# Editing a minibinder against a Rhodococcus DUF732 protein

The target is a DUF732 domain-containing protein from Rhodococcus, or possibly one domain of it.

Target sequence: MPSGFPGPTEPANVDARGQAFLDELKTKGVTVAGNGEIAISTANYICAAKRQGVPNDQISTFVTANVGSEAAASGAEITAEQAGATAQTYIDAASAKYCS

Starting design: NKLFSSQKLKKAILFQLRIMIAQPIKPEIKKLLKKIRKKAKDGDPDDEGFDSEIIEMLEEVLEEIESSKNPSSDEILVAPMAYNLINMIKSNQ

Co-folded model of the target and the binder:
Amino acid sequence: MPSGFPGPTEPANVDARGQAFLDELKTKGVTVAGNGEIAISTANYICAAKRQGVPNDQISTFVTANVGSEAAASGAEITAEQAGATAQTYIDAASAKYCS
Amino acid sequence: NKLFSSQKLKKAILFQLRIMIAQPIKPEIKKLLKKIRKKAKDGDPDDEGFDSEIIEMLEEVLEEIESSKNPSSDEILVAPMAYNLINMIKSNQ
């Protein structure tokens, strides 16, 4: 991985913070694949990117691609606009429940 | 063991490629991504070599970005997107 880029390449552990994040997504109506490991990996990226000062539009673009591709792979028909809205839900939930 | 069927994984690949291709990146990188999109669209995701070929092509994108003298912020964004897509495909095997 390039230096200075926080990536979702690490396997995510579902710990108490991770479960709180997944619960928040569920409360907002977001469905995740499997045990939520991909979603947790995305949350790790969000927190690391925010800490490193990555521009918000880049964070949004990356998370949009991730949530959209996961939703598509889970059988959902999702537009880029819907993926963008879901991405904002991810970013808000991670900020509130995971990044602290 | 599989999170997604082969046809659903194809949809995820195409979705992520659409976002990546939309970024203002160098033409040579965009050309590689469009080549991957064509392979994914035209290929049979049930064929034994489909996943590995897509992964190899994504690795070519990463090599091109890594060899770039002055990667833009958009190319810096596309590299981890490609890497994440590779990991998704490998995790689904």
């Amino acid at each position: 991985m390039p230096s200075g880029f926080p990536g979702p390449t690490e396997p995510a552990n579902v710990d108490a913070r991770g479960q709180a994040f997944l619960d928040e997504l569920k409360t907002k109506g977001v469905t995740v694949a499997g045990n939520g490991e991909i979603a947790i990996s995305t949350a790790n990226y969000i927190c690391a990117a925010k800490r490193q000062g990555v521009p918000n539009d880049q964070i949004s673009t990356f998370v949009t691609a991730n949530v959209g591709s996961e939703a598509a792979a889970s059988g959902a028909e999702i537009t880029a606009e819907q993926a963008g809205a879901t991405a904002q839900t991810y970013i808000d939930a991670a900020s509130a429940k995971y990044c602290s | 063991n599989k999170l997604f069927s082969s046809q659903k994984l194809k949809k995820a690949i195409l979705f992520q490629l659409r976002i990546m291709i939309a970024q203002p990146i160098k033409p040579e990188i965009k050309k590689l991504l469009k080549k991957i999109r064509k392979k994914a669209k035209d290929g049979d995701p049930d064929d034994e070599g489909f996943d590995s070929e897509i992964i190899e092509m994504l690795e070519e994108v990463l090599e091109e970005i890594e060899s770039s003298k002055n990667p833009s912020s958009d190319e810096i964004l596309v590299a981890p997107m490609a890497y994440n897509l590779i990991n998704m495909i490998k995790s689904n095997q």

The starting design, a 93-residue minibinder, lays its first helix across the target's small residues Ala65, Gly68, Ser69 and Ala73. Its fourth helix rests on target Thr61, Phe62 and Asn66. All structures and binding effects here are computed, not measured. Each mutant is made from, and compared with, the parent, meaning the best design so far.

## 1. Lys8Phe and Ala12Gln

In the binder's first helix, Lys8 touches target Ala73 and Gly75, and Ala12 touches Ser69 and Ala73. Under these edits, binding is predicted to be worse, so the parent stays. The mutant has no reliable pose. Added bulk may crowd the target helix, though either edit could be responsible.

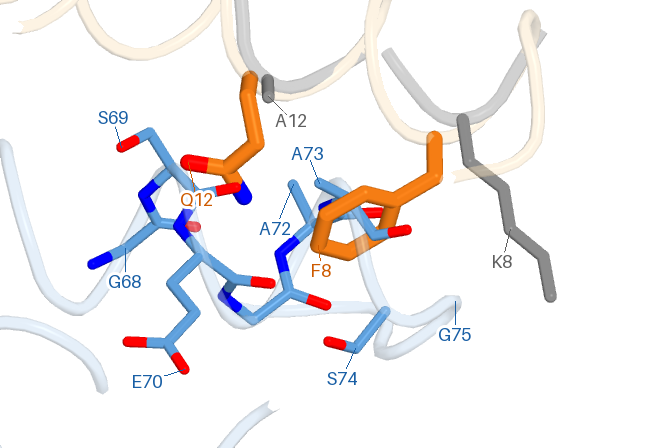
Lys8Phe and Ala12Gln overlaid on the parent's pose near target Ser69 and Ala73, with old side chains gray, new ones orange and target residues blue. Throughout, dashed lines are the polar contacts of just the one model drawn; a bond that most other predictions lack is treated as absent in the text.

## 2. Leu77Ile

Binder Leu77, in the fourth helix, rests on target Thr61 and Phe62. The predicted binding outlook for Leu77Ile is neutral, and leucine stays. Isoleucine touches Gln58 and Thr61, apparently trading one nonpolar contact for another.

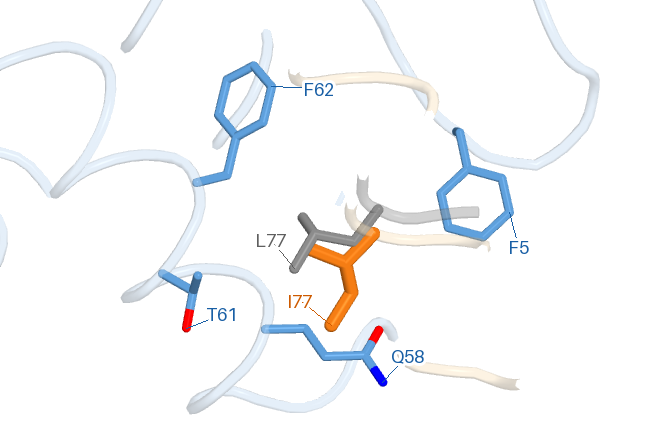
Leu77Ile beside target Gln58, Thr61 and Phe62.

## 3. Phe15Met

Binder Phe15 covers target Gly68, Ser69, Thr79, Ala80 and Ala83. Binding with Phe15Met is predicted to worsen, and the edit is dropped. No dependable pose emerges. Flexible methionine probably fills this shallow patch less well than a flat ring.

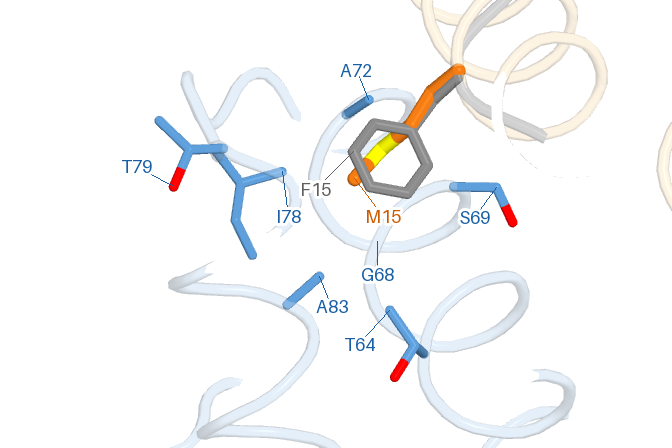
Phe15Met overlaid on the parent's pose near target Gly68, Ser69 and Ala83.

## 4. Lys8Gln

Binder Lys8 lies against target Ala73 and Gly75. Under Lys8Gln, predicted binding is far better, making this the new parent. Gln8 touches Ala73 and hydrogen-bonds to its backbone, while binder Phe15 gains target Ala72. A neutral amide may suit the end of this target helix.

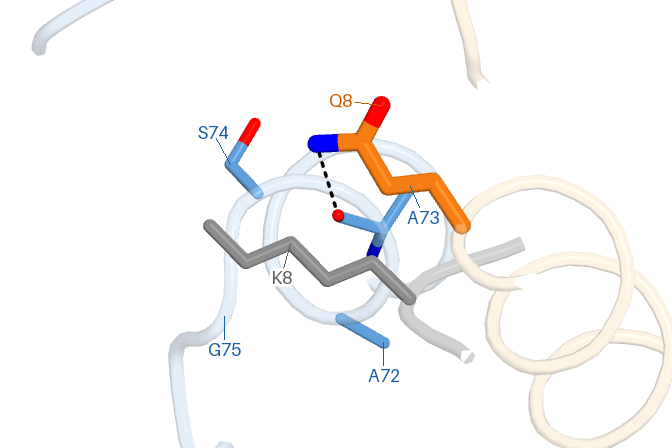
Lys8Gln beside target Ala72, Ala73 and Gly75.

## 5. Arg18Gln

Binder Arg18, in the first helix, only grazes target Ile78, Thr79 and Ala80. The computed outlook for Arg18Gln is positive, and the edit is kept. Gln18 merely brushes Ala80, so contacts do not explain the gain.

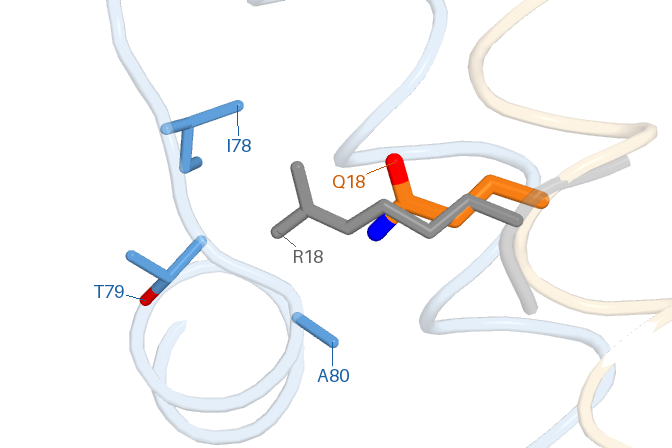
Arg18Gln near target Ile78, Thr79 and Ala80.

## 6. Met81Glu

Binder Met81, in the fourth helix, leans on target Phe62. Binding with Met81Glu is expected to worsen sharply, so methionine stays. The model finds no convincing pose. Burying a charge against an aromatic ring is probably costly.

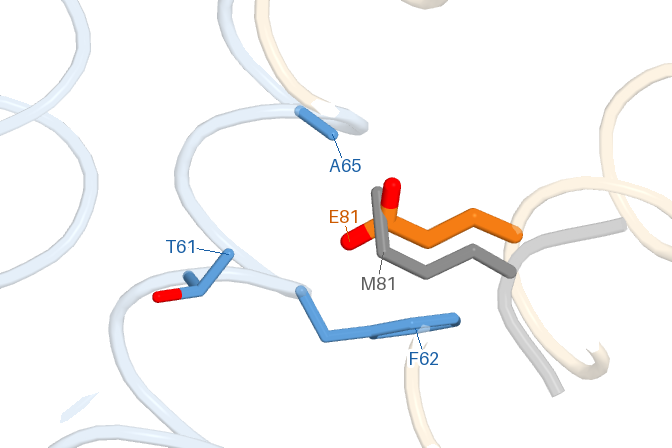
Met81Glu near target Thr61, Phe62 and Ala65.

## 7. Met81Ser

This edit replaces the same methionine on target Phe62 with a small, uncharged residue. Under Met81Ser, predicted binding is far worse, and the parent stands. The pose is again uncertain. Charge alone cannot explain both results; losing nonpolar cover for Phe62 could.

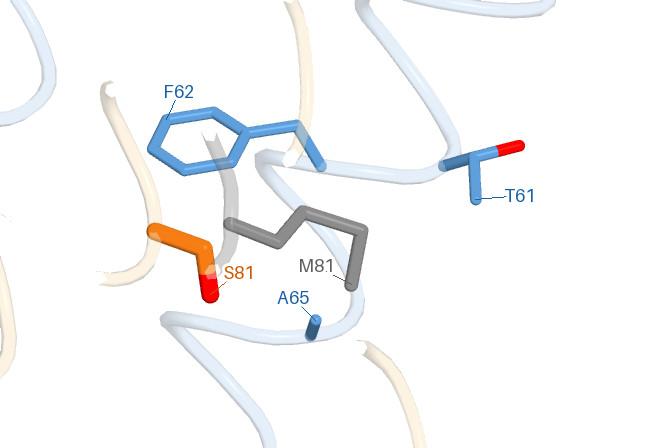
Met81Ser near target Thr61, Phe62 and Ala65.

## 8. Gln8Ser

Binder Gln8 touches target Ala73 and bonds to its backbone. The predicted outlook for Gln8Ser is negative, so glutamine remains. Serine keeps both interactions, but binder Phe15 loses target Ala72, and binder Gln16 loses a hydrogen bond to the target's Ala65 backbone. Glutamine's length may help seat the whole helix.

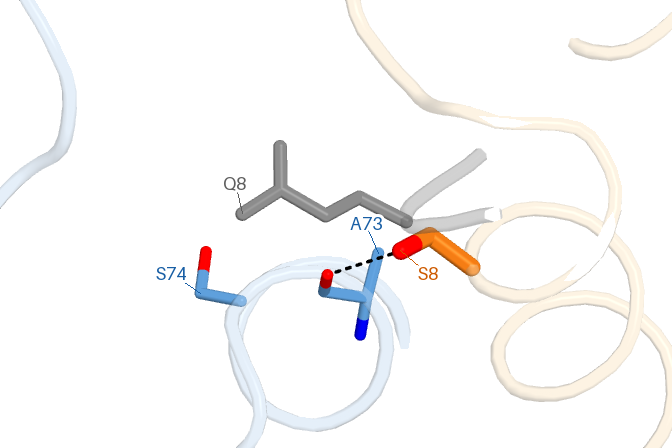
Gln8Ser beside target Ala73 and Ser74.

## 9. Phe15Gln

Binder Phe15 now spans target Gly68, Ser69, Ala72, Ile78, Thr79 and Ala83. Binding with Phe15Gln is predicted to fall steeply, and the edit is discarded. No reliable pose is found. A polar amide seems a poor cover for this largely nonpolar patch.

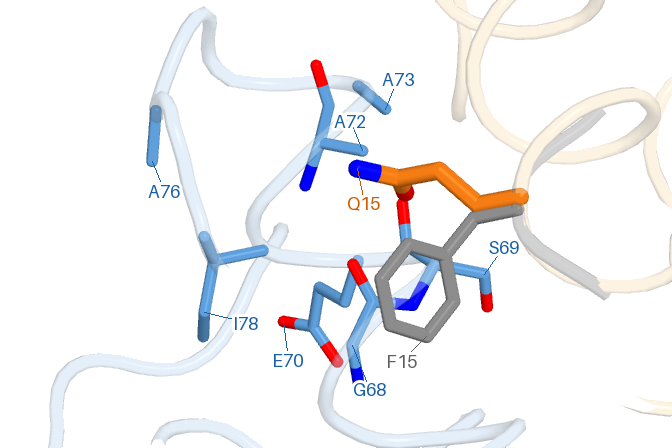
Phe15Gln overlaid on the parent's pose near target Gly68, Ala72 and Ile78.

## 10. Ser6Asp and Pro80Ala

Binder Ser6, in the first helix, has no lasting target contact, while Pro80, in the fourth, touches target Gly4. Under this pair, modelled binding is better, and both edits carry forward.

Asp6 also makes no lasting contact. Binder Ala80 meets target Phe62, and binder Ser73 and Asp74 gain hydrogen bonds to target Gln58. Removing proline may let the fourth helix settle, but neither edit is tested alone.

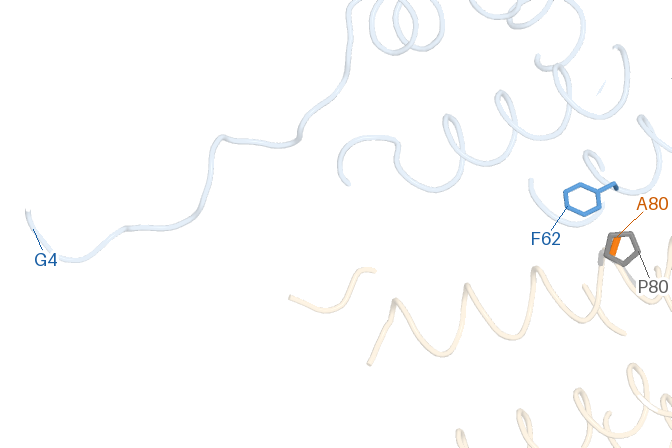
Pro80Ala with target Gly4 and Phe62.

## 11. Ala12Thr and Ala80Val

Binder Ala12 touches target Ser69, and binder Ala80 touches target Phe62. The computed binding outlook for the pair is neutral, so both alanines stay. Thr12 keeps Ser69, and Val80 reaches target Tyr45 as well as Phe62. Modest enlargement seems tolerated, though opposing effects could cancel.

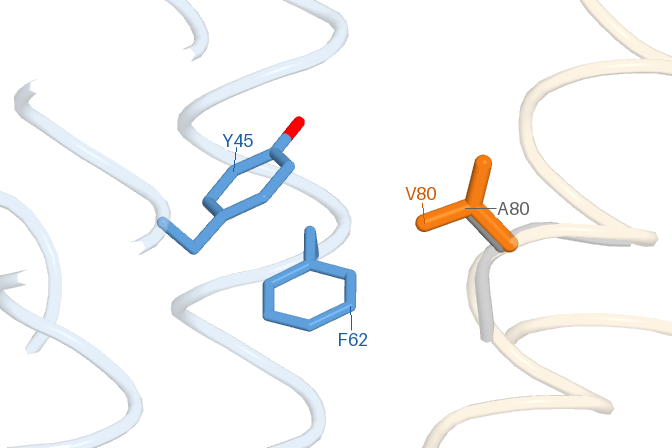
Ala80Val beside target Tyr45 and Phe62.

## 12. Ala12Glu

Binder Ala12 sits against target Ser69. Binding with Ala12Glu is predicted to worsen greatly, leaving the parent unchanged. The mutant lacks a trustworthy pose. There is probably little room for a long, charged side chain between these helices.

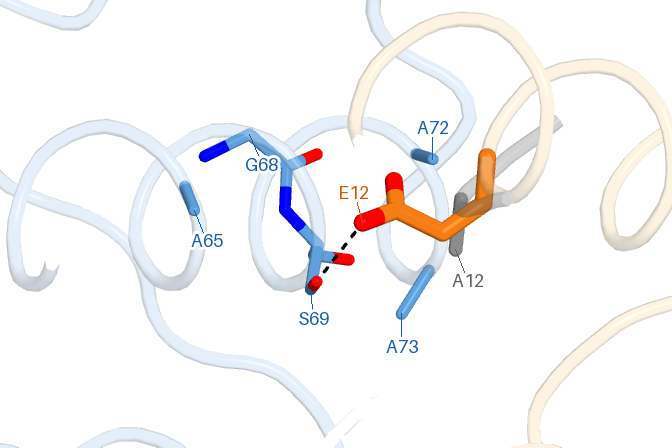
Ala12Glu near target Ser69, Ala72 and Ala73.

## 13. Phe15Ser and Asn84Tyr

Binder Phe15 covers the patch around target Gly68, while binder Asn84 touches target Phe62 and hydrogen-bonds to Asn66. Under these edits, expected binding is far worse, and neither is kept. No clear pose emerges. Losing the ring fits the earlier results at position 15, but tyrosine's share is unknown.

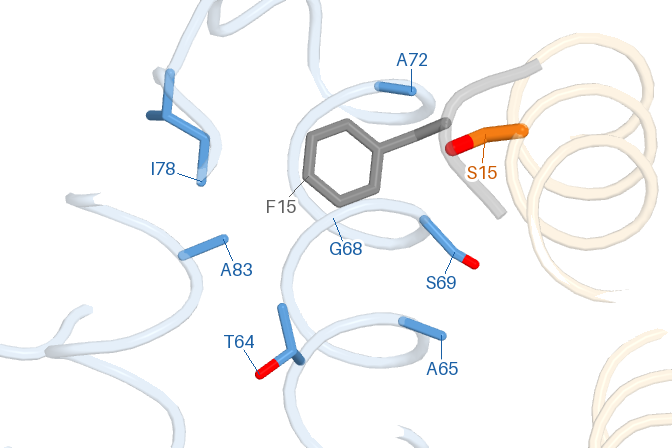
Phe15Ser near target Gly68, Ala72 and Ile78.

## 14. Ala12Gln and Ser73Gln

Binder Ala12 touches target Ser69, and binder Ser73 hydrogen-bonds to target Gln58 through both backbone and side chain. The predicted outlook for the pair is strongly negative, so the parent stays. Gln12 adds contact with target Ala73, but binder Gln73 keeps only the backbone bond. Crowding at 12, the lost bond, or both may be responsible.

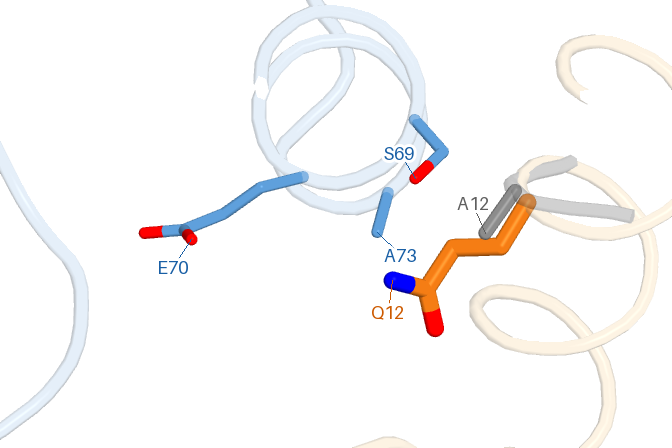
Ala12Gln beside target Ser69, Glu70 and Ala73.

## 15. Ala12Ile and Ser73Tyr

The same binder residues change, Ala12 facing target Ser69 and Ser73 bonding to target Gln58. Binding with this pair is predicted to worsen sharply, and both edits are dropped.

Ile12 touches target Ser69 and Ala73, while Tyr73 rests on Gln58 with only the backbone bond. Binder Phe15 loses target Ala72. Bulk may shift the first helix, though the two edits cannot be separated.

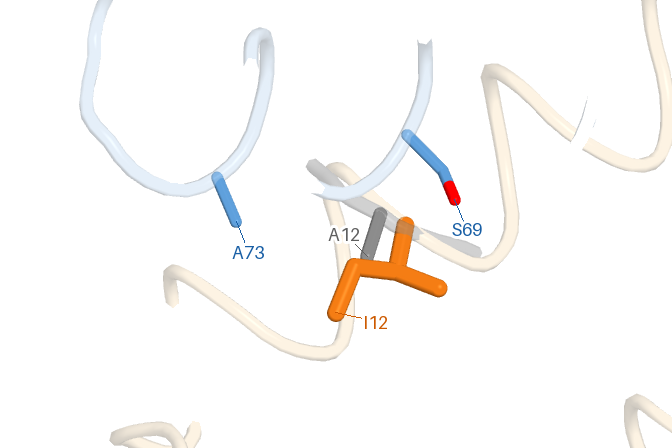
Ala12Ile beside target Ser69 and Ala73.

## 16. Gln16Asn and Gly43Ser

Binder Gln16 touches target Ala65 and Ser69, and hydrogen-bonds to Asn66, Ser69 and the Ala65 backbone. Binder Gly43, in a loop, has no lasting target contact. Under these edits, predicted binding is better, and the mutant becomes the parent.

Asn16 keeps only the Ser69 bond, and Ser43 stays off the interface. Binder Lys11 gains a salt bridge to target Glu77, while binder Gln8 loses its backbone bond but gains target Ala72. The shorter amide may reseat the helix, although Ser43 could also contribute.

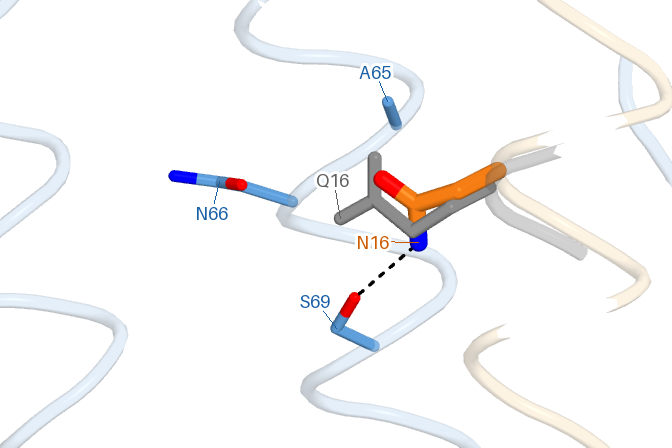
Gln16Asn beside target Ala65, Asn66 and Ser69.

## The best design and what the target wants

Final design: NKLFSDQQLKKAILFNLQIMIAQPIKPEIKKLLKKIRKKAKDSDPDDEGFDSEIIEMLEEVLEEIESSKNPSSDEILVAAMAYNLINMIKSNQ

This design carries Ser6Asp, Lys8Gln, Gln16Asn, Arg18Gln, Gly43Ser and Pro80Ala. It is predicted to bind far better than the start, with a confidently modelled interface.

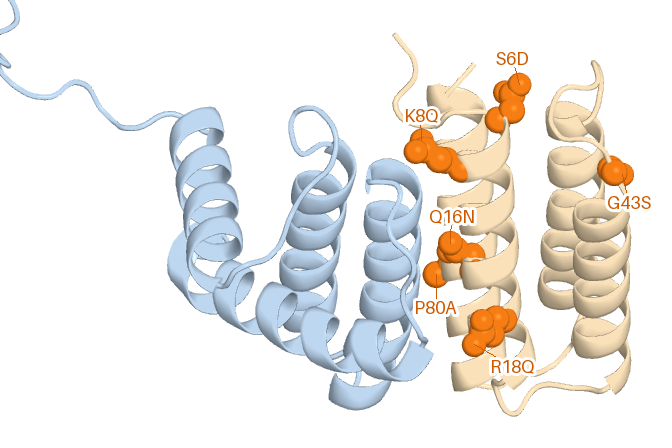
The final complex, with the target pale blue, the binder pale orange and side chains that differ from the start as orange spheres.

On the binder's first helix, the predictions favor an aromatic Phe15 over the patch around target Gly68, and a small residue at 12 facing target Ser69. They prefer glutamine at 8, beside target Ala73, and at 18, on the rim. Asn16 bonds to target Ser69, though it is tested only alongside another edit.

On the fourth helix, they favor nonpolar side chains around target Thr61 and Phe62: methionine at 81, leucine or isoleucine at 77, and probably alanine or valine at 80. Binder Ser73 and Asp74 bond to target Gln58, and binder Asn84 to target Asn66, although their individual worth is untested.

The predictions argue against replacing the ring at binder position 15, making 81 polar, or putting charge at 12. Less certainly, they also disfavor bulk at 12 and 73, even when it adds contacts.